Client: The target is an exoribonuclease phosphorolytic domain-containing protein from Pichiaceae, possibly just one domain of it. The binder is a minibinder of 63 residues. How does the starting design sit?
Target sequence: MSSININTGILEQVDGSCIFQINSTKIISSVTGPIESSRIKNEIPTRAYLDINIIPEKGVSSTRESLLETKLNKILKPMINLNLYPRQSIQIVIQVLKSGEFRDYSITELSTIVNCVYISLLNSGISLKSSFLSSCCVILQNNEIKLNPTIDDLKSCKSNHIAVFNLKNAKTDELIYCDSLGSFSDDQFFKVLNYCATDIEHNNEFIRKSIANTIEKDYIWKFQ
Starting binder sequence: SDPHYIIMRNGKIERASFDPSEENRLTIMLDGDTLYMDYNGYEYTFRRDDDGVFRFESRRRIN

Predicted complex (target, then binder):
Amino acid sequence: MSSININTGILEQVDGSCIFQINSTKIISSVTGPIESSRIKNEIPTRAYLDINIIPEKGVSSTRESLLETKLNKILKPMINLNLYPRQSIQIVIQVLKSGEFRDYSITELSTIVNCVYISLLNSGISLKSSFLSSCCVILQNNEIKLNPTIDDLKSCKSNHIAVFNLKNAKTDELIYCDSLGSFSDDQFFKVLNYCATDIEHNNEFIRKSIANTIEKDYIWKFQ
Amino acid sequence: SDPHYIIMRNGKIERASFDPSEENRLTIMLDGDTLYMDYNGYEYTFRRDDDGVFRFESRRRIN
């Protein structure tokens, strides 16, 4: 059973923000922009420049974080209406508060980052082509699929998987990104994708309700 | 043992072929009408046709 905790709009100095925790993984993200590009070479005449920085739980950013930034850039570029913000920049800063995995792995971090950034983008009011969410899982040695694996699950699994789907009408539509490593068959891979898609649809409902409750609470506070 | 193609219908992969006796390293990335797949040292490119099905376009070895 996964424990999800979400707080939005928690940073005053940015346009959108989110703290997202699932089990042992806790991420804070911020979105600033669209703003004028700080560097002329980052200015793109036809769209926004997407500036992504991931800060690890401990130590300084390394090639591991650079790889994650590259993956996130590729996931986000087709999902943001960048053409609506020519010559501007959108800055996304991600701080890993709790990794929940050893640095040999990056699926629970990246999955949580995708979800946290999605919510921060919504909170910022930046135009998206569609909604999208991530889920991750392992195939255990007994061939069972376990969503949101622990550190021990990752060390002992046959394979680990992360998937990102976009959604239409609260249903998963297309596979945007997948990363899989280990031993698995065709049938197991299709089951993984179905488990992740179902988890995404469930979490989408929870996230929407959580955001709606926050808006209602803020409204009531204003009249006190 | 090599995947020959991946067909996606309604946003789902319809056909794939992976070898469960090996360690598989798989990355899939969708960019508009093009699907990229890195599988065990090969880069595959698939193109969405008019039916919405991704059809194999090219493969190259990454080494």

Consultant: One edge of the binder lies along a target strand. Binder strand 3 is the core: N24, L26, I28 and L30 form backbone hydrogen bonds with the target's G182, S180, C178 and I176. The N24 side chain also hydrogen-bonds to the backbone of G182, and T27 hydrogen-bonds to the target's D179. Nearby, the binder's I13, A16 and F18 lean on a greasy patch of target helix built around F189, F190 and L193. P20 rests on the target's S185, M29 on K74 and Y177, and R48 forms a salt bridge with E174. Everything here, poses and verdicts alike, comes from a structure prediction model's reading of the interface; no assay has tested any of it.

Client: Take F18Y+N24T+T27W as the first mutant. What do those residues do beforehand?

Consultant: In the parent sequence, F18 sits against the target's F184 and F189, and its backbone hydrogen-bonds to D186. N24 pairs with G182 and touches F184, while T27 holds D179. The mutant is predicted to impair binding severely. The model finds no dependable placement for the three new residues, so their contacts can't be read. All three edits alter side chains that were in contact, and nothing here separates their effects. The parent sequence stays as it is.

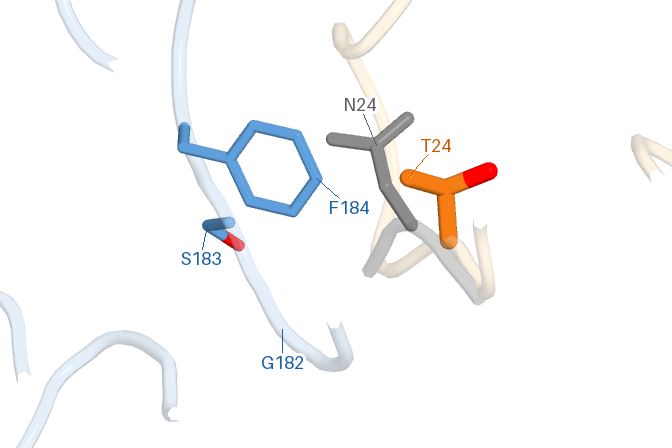
Close-up of N24T near the target's G182, S183 and F184, with the old side chain in gray, the new one in orange and the target's residues in blue. In every panel, a dashed line is a polar contact in that particular model; a bond that most other predictions lack is treated as absent in the text.

Client: Next is P20L+E23D+M29I. What is at stake at those positions?

Consultant: P20 touches only the target's S185, E23 rests on L181, and M29 covers K74 and Y177. This mutant is predicted to improve binding, so it becomes the parent sequence. L20 now reaches F184, S185, D186 and F189, and its backbone hydrogen-bonds to D186. D23 has only a light contact with G182, and I29 keeps both of M29's neighbors. Elsewhere, F18 loses F184 and L26 loses S180, while L30 gains L175. The likeliest reason is that leucine offers more nonpolar surface to the two phenylalanines, though the three edits came together.

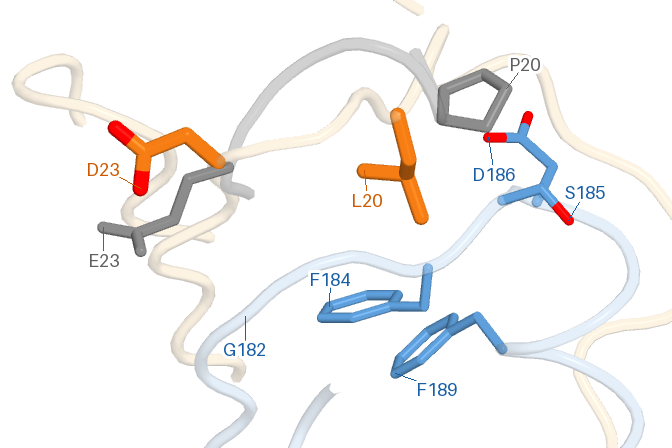
Close-up of P20L and E23D near the target's G182, F184, S185, D186 and F189, with the old binder laid onto the new pose.

Client: What about L26F+L30F, two larger side chains on the central strand?

Consultant: Both leucines pair through their backbones, L26 with the target's S180 and L30 with I176. Their side chains lie against F189 in the first case and E174, L175 and I176 in the second. The mutant is expected to reduce affinity by a wide margin, and the parent sequence is kept. Neither phenylalanine gets a reliable position, so there are no new contacts to interpret. Aromatic bulk may not fit along this strand, but the pair can't show which position objects.

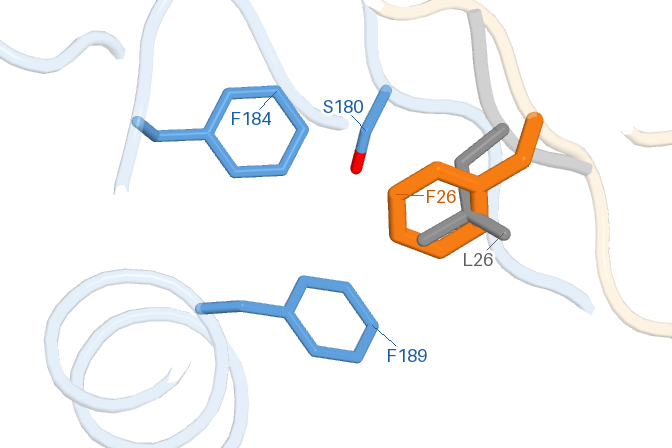
Close-up of L26F near the target's S180, F184 and F189.

Client: Now A16L+D19K. What do A16 and D19 contribute?

Consultant: A16 makes only slight contact with the target's D186 and F190, and D19 hydrogen-bonds to D186 through its backbone. Binding is predicted to improve, and both edits enter the parent sequence. L16 settles firmly against F190, whereas K19 gives up the hydrogen bond and stays loosely near D186. The binder's G11 gains backbone pairing with L175, and K12 gains F165 and A197; M8 and I28 both let go of L175. A larger nonpolar side chain beside F190 probably helps, although D19K can't be ruled in or out.

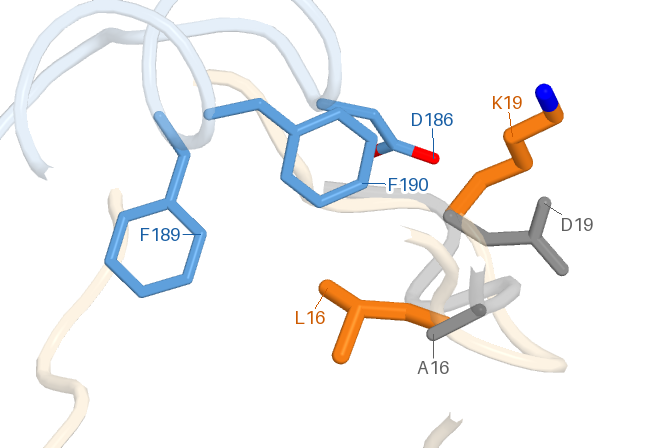
Close-up of A16L and D19K near the target's D186, F189 and F190.

Client: Consider K12Q+F18R+N24I. Where do these three stand in the updated parent?

Consultant: K12 lies against the target's F165, N194 and A197. F18 now only grazes D186. N24 pairs with G182, and its side chain hydrogen-bonds to the backbone of both G182 and F184. This mutant is expected to reduce affinity greatly, so none of its edits is retained. Q12 keeps just a faint contact with N194, and R18 has no lasting one. I24 preserves the backbone pairing and the touch on F184 but loses the side-chain hydrogen bonds, which isoleucine cannot make. That loss is a plausible contributor, not an isolated cause. D23 pairs with G182 and T27 touches D179, evidently without making up the difference.

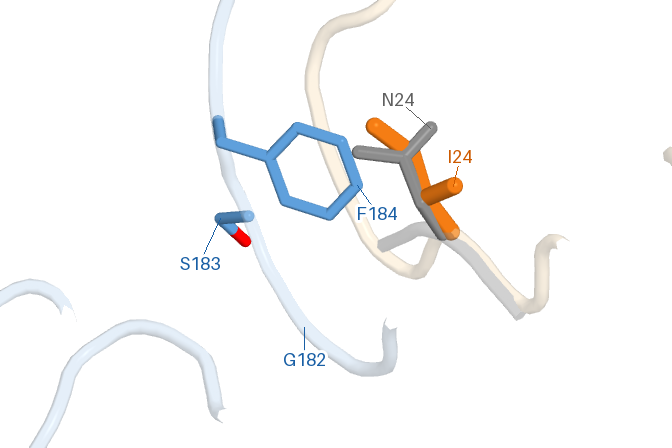
Close-up of N24I near the target's G182, S183 and F184.

Client: H4Q+R15E+F56L looks more peripheral. Is it?

Consultant: Yes. H4 and F56 have no steady contact with the target, and R15 only brushes F190. Even so, the mutant is predicted to improve binding, and all three edits join the parent sequence. The contacts stay as they were: Q4 and L56 remain clear of the target, and E15 still brushes F190. Nothing at the interface explains the gain, so it is best left unexplained.

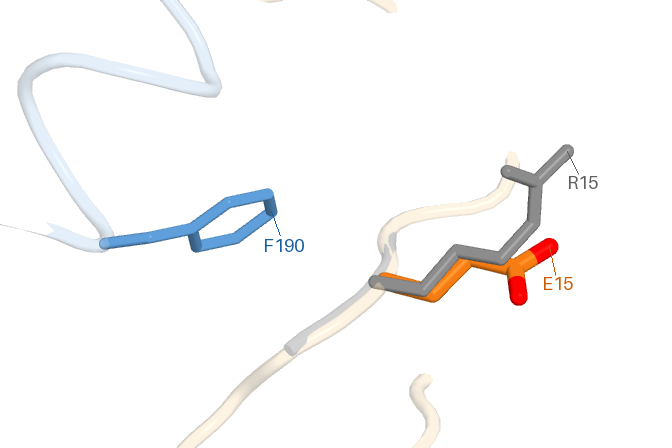
Close-up of R15E near the target's F190.

Client: How does G11D+N24F compare, given what G11 and N24 do now?

Consultant: G11 pairs with the target's L175 through its backbone, and N24 has the same hydrogen bonds to G182 and F184 as before. The prediction is a large loss of binding, and the parent sequence is unchanged. D11 has no steady contact. F24 keeps the backbone pairing but loses both the side-chain hydrogen bonds and the touch on F184. K12 drops F165 and N194, and L20 drops S185. R25 does gain a salt bridge with D179, though it also sits near the like-charged K71. Phenylalanine can't replace asparagine's hydrogen bonds, which probably matters, but G11D may share the blame.

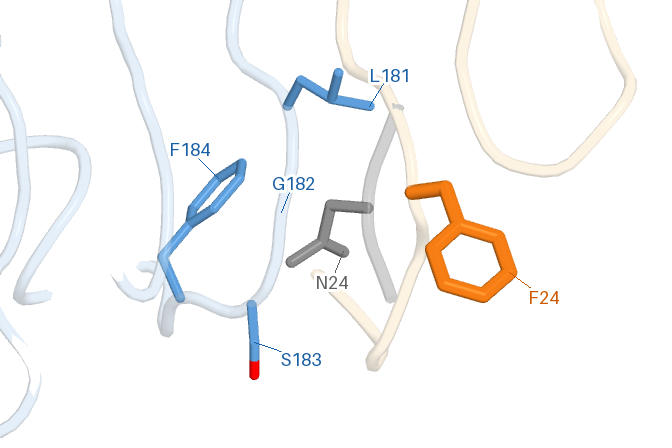
Close-up of N24F near the target's L181, G182, S183 and F184.

Client: E22R+I29F+L30K puts two positive charges and an aromatic ring near the target. What is there first?

Consultant: E22 lightly meets the target's G182 and S183, I29 covers K74 and Y177, and L30 touches E174, L175 and I176 while pairing with I176. Predicted affinity is about the same as the parent's, so the parent sequence stands. R22 hydrogen-bonds to S183 through its backbone, and F29 adds K71 to its neighbors. K30 trades its nonpolar contacts for a salt bridge with E174 and keeps the strand pairing. That charge attraction may offset the lost packing, but three edits are mixed together here.

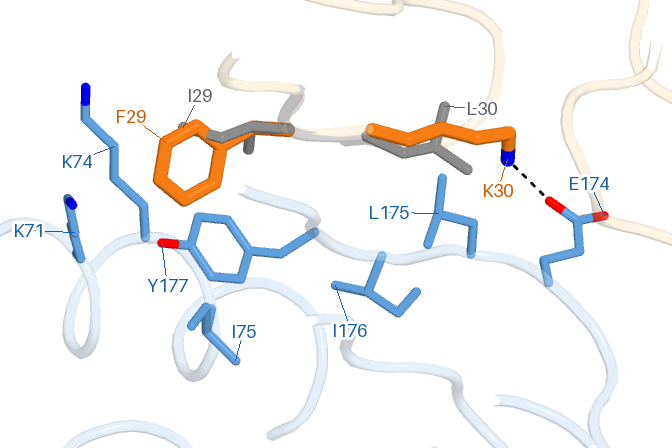
Close-up of L30K and I29F near the target's K71, K74, I75, E174, L175, I176 and Y177.

Client: And G11F+I13F+D23Q?

Consultant: G11 pairs with the target's L175, I13 nestles among L175, F189, F190 and L193, and D23 has a slight contact with G182. The mutant is predicted to impair binding badly, and the parent sequence carries on. F11 loses its pairing, F13 holds F189 and F190 but not L175 or L193, and Q23 behaves like D23. K12 also lets go of F165 and N194. Phenylalanine is bulkier than isoleucine and may fill this pocket less well, but the loss at G11 is just as suspect.

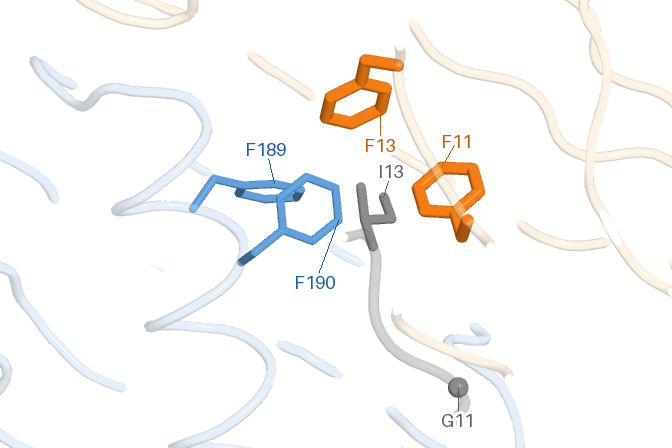
Close-up of I13F and G11F near the target's F189 and F190, with the old binder laid onto the new pose.

Client: Then L16Y+L30R+R48Y. Which contacts are being exchanged?

Consultant: L16 rests on the target's F190, L30 has its nonpolar neighbors and strand pairing, and R48 holds E174 by a salt bridge. The mutant is expected to reduce affinity, clearly though not drastically, so the parent sequence is retained. Y16 actually gains contacts, with a hydrogen bond to D186 and packing against D186, F189 and F190. R30 forms its own salt bridge with E174 but loses L175, and Y48 touches nothing steadily. Uncharged tyrosine can't keep R48's salt bridge, one possible cost among several.

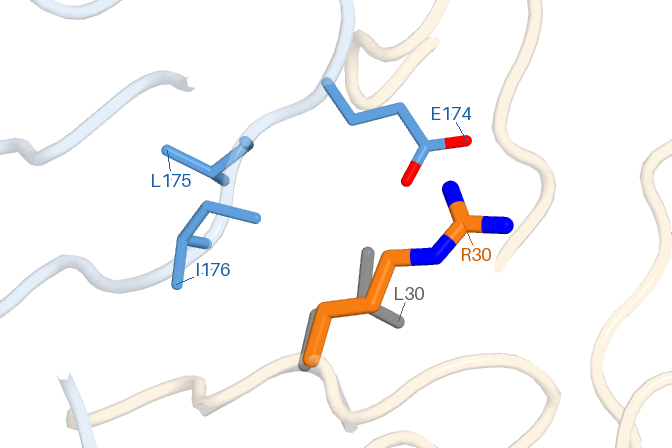
Close-up of L30R near the target's E174, L175 and I176.

Client: What does E14L+E22Y+L30F do?

Consultant: E14 brushes the target's F190, E22 brushes G182 and S183, and L30 lies along E174, L175 and I176. Here the expected drop in affinity is large, and the parent sequence remains in place. Yet F30 reproduces every one of L30's contacts, L14 matches E14, and Y22 merely loses G182. K12 also loses F165. These small shifts don't account for so large a loss.

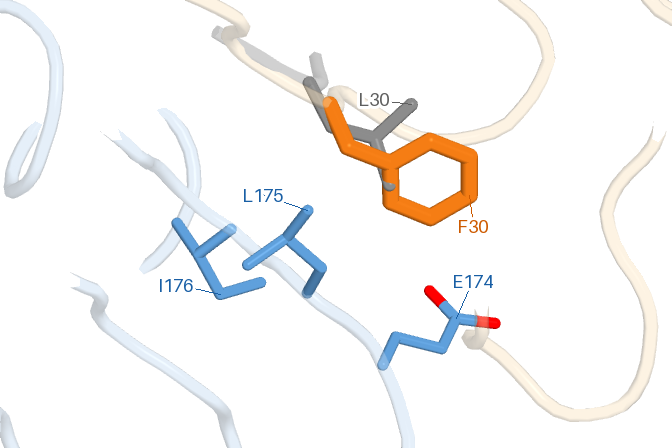
Close-up of L30F near the target's E174, L175 and I176.

Client: Does E14P+F18Y+L20K touch anything important?

Consultant: L20 is the main one, with the target's F184, S185, D186 and F189 around it and a backbone hydrogen bond to D186. E14 and F18 have only faint contacts, with F190 and D186. Binding is predicted to be severely impaired, and the parent sequence holds. K20 keeps F184 alone and loses the hydrogen bond. P14 reaches L175, and Y18 brushes F184 and D186. K12 gains hydrogen bonds to T172, but G11 loses its pairing with L175. A charged lysine is probably a poor stand-in for leucine beside phenylalanines, though the other edits may add to the harm.

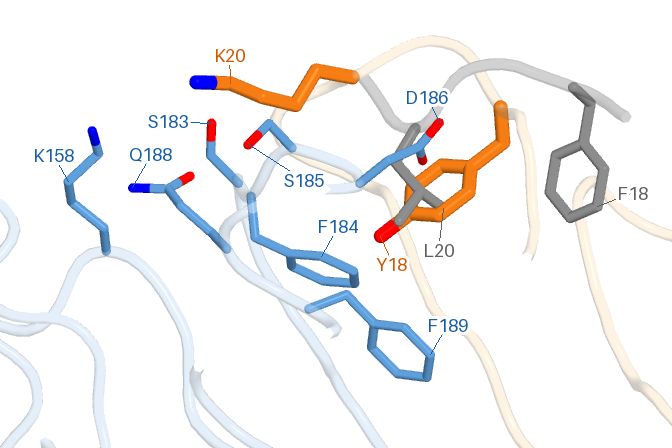
Close-up of L20K and F18Y near the target's K158, S183, F184, S185, D186, Q188 and F189.

Client: Suppose L20 is trimmed instead, in L16H+L20A+L30R.

Consultant: The starting contacts are those already described: L16 on the target's F190, L20 among F184, S185, D186 and F189, and L30 along E174, L175 and I176. The model expects a steep fall in affinity, leaving the parent sequence untouched. A20 keeps its backbone hydrogen bond but no longer reaches F189, as a smaller side chain might be expected to do. H16 touches D186 and F190. R30 gains a salt bridge with E174 and a side-chain hydrogen bond to the backbone of L175. Meanwhile G11 loses its pairing, K12 loses F165 and I13 loses F189.

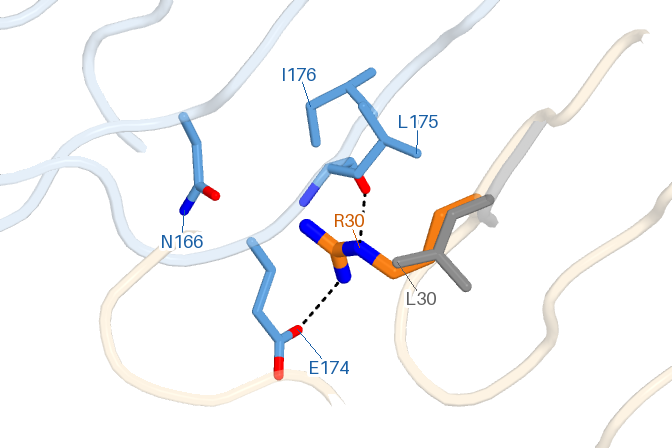
Close-up of L30R near the target's N166, E174, L175 and I176.

Client: Now R25I+L26P+R48M, with a proline on the central strand.

Consultant: R25 lies on the target's L181, L26 pairs with S180 and touches F189, and R48 has its salt bridge with E174. Predicted binding suffers heavily, so the parent sequence is kept. None of the new residues is placed with any certainty, which leaves the new contacts unknown. Proline generally suits a paired strand poorly, and methionine can't form a salt bridge; either could contribute.

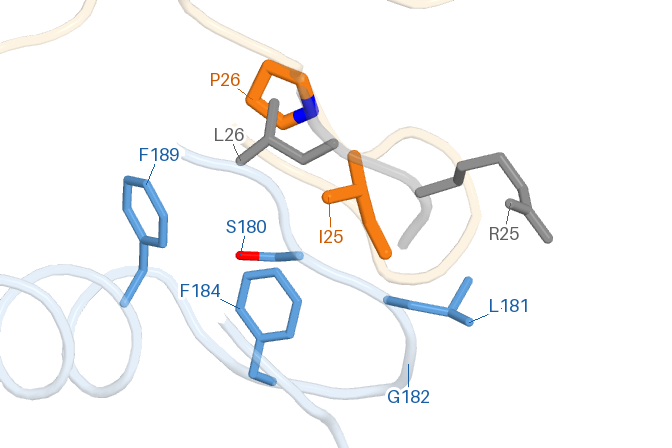
Close-up of R25I and L26P near the target's S180, L181, G182, F184 and F189.

Client: I13S+E22S+N24P tries proline at the other end of that strand. What happens?

Consultant: Beforehand, I13 fills the space among the target's L175, F189, F190 and L193, E22 grazes G182 and S183, and N24 makes its backbone and side-chain hydrogen bonds. The mutant is expected to reduce affinity dramatically, and the parent sequence goes forward unchanged. S13 and S22 have no steady contact, while P24 keeps only F184. D23 finds a hydrogen bond to S183, but G11's pairing disappears. Small, polar serine likely gives up the nonpolar contacts of I13, and the lost hydrogen bonds at N24 could hurt as well.

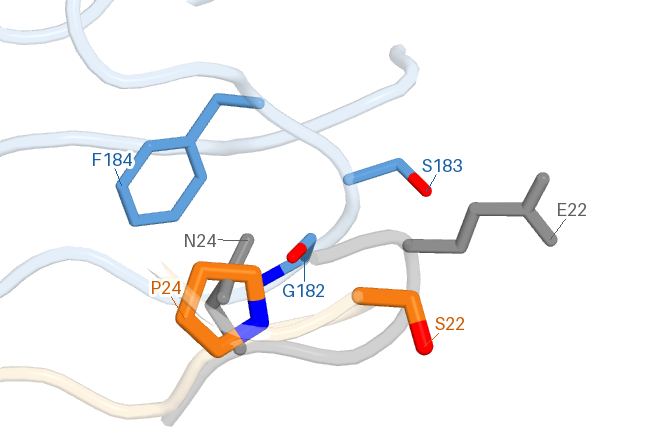
Close-up of N24P and E22S near the target's G182, S183 and F184.

Client: What of K12Y+I28Y, two tyrosines?

Consultant: K12 touches the target's F165, N194 and A197, and I28 contributes backbone pairing with C178. The mutant is predicted to impair binding profoundly, and neither edit is adopted. On paper the contacts look richer. Y12 keeps F165 and A197 and hydrogen-bonds to T172. Y28 keeps its pairing, touches L175, I176, Y177 and C178, and hydrogen-bonds to the backbone of L175. The contacts therefore don't explain the result, a reminder that more of them need not mean better predicted binding.

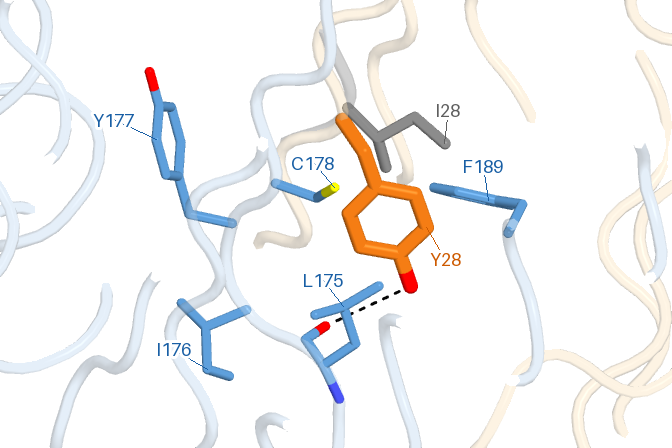
Close-up of I28Y near the target's L175, I176, Y177, C178 and F189.

Client: And F18I+L20F?

Consultant: F18 only skims the target's D186, while L20 has its full set of F184, S185, D186 and F189. Affinity is expected to decrease, plainly but not hugely, and the parent sequence stays. F20 repeats all of L20's contacts, including the backbone hydrogen bond, and I18 still skims D186. G11 gains pairing with D173 and S21 with F184, while I13 loses F189. That one lost contact is a thin explanation, so the cause remains open.

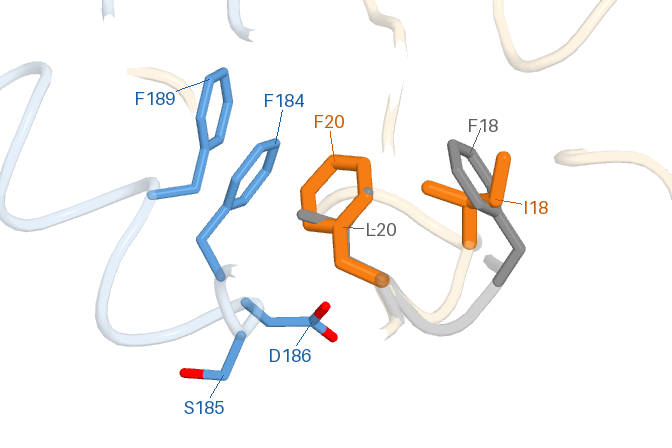
Close-up of L20F and F18I near the target's F184, S185, D186 and F189.

Client: Where does that leave the best design?

Consultant: It is the parent sequence carrying H4Q, R15E, A16L, D19K, P20L, E23D, M29I and F56L. Its predicted binding is far better than that of the starting design, and its modelled interface is confident.
Final binder sequence: SDPQYIIMRNGKIEELSFKLSEDNRLTIILDGDTLYMDYNGYEYTFRRDDDGVFRLESRRRIN

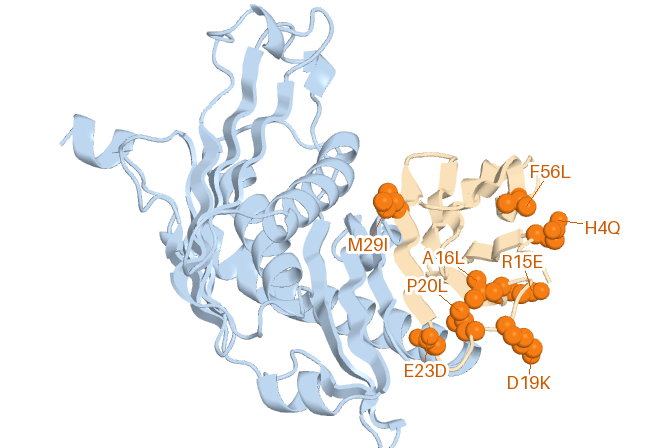
The whole final complex, with the target in pale blue, the binder in pale orange and the side chains that differ from the start as orange spheres.

Client: So what does this target want from a binder?

Consultant: The predictions favor a paired edge strand first. N24, L26, I28 and L30 line up with the target's G182, S180, C178 and I176. At 24, asparagine's side-chain hydrogen bonds look valuable: threonine, isoleucine, phenylalanine and proline all appear in mutants with large predicted losses. At 26, leucine is favored over phenylalanine or proline, and at 28, isoleucine over tyrosine. Position 30 is less strict. Lysine appears in a mutant about equal to the parent, but phenylalanine and arginine appear only in losing ones.

Beside that strand, the target's F184, F189 and F190 call for nonpolar side chains of moderate size. Leucine is favored at 16 and 20, and isoleucine at 13. Lysine, alanine and phenylalanine at 20 all accompany losses, as do tyrosine and histidine at 16 and phenylalanine and serine at 13. Keep G11, whose backbone pairs with L175, and K12, which lies along F165, N194 and A197. R48 is worth keeping for its salt bridge with E174. Position 29 seems tolerant, since isoleucine and phenylalanine both cover K74 and Y177.

What to avoid is proline in the pairing strand, polar or charged replacements at the greasy positions, and extra aromatic bulk added just to gain contacts. Every mutant combines edits, so these are leanings about positions, not proof for any single change. The gain from H4Q+R15E+F56L also shows that the visible contacts don't tell the whole story.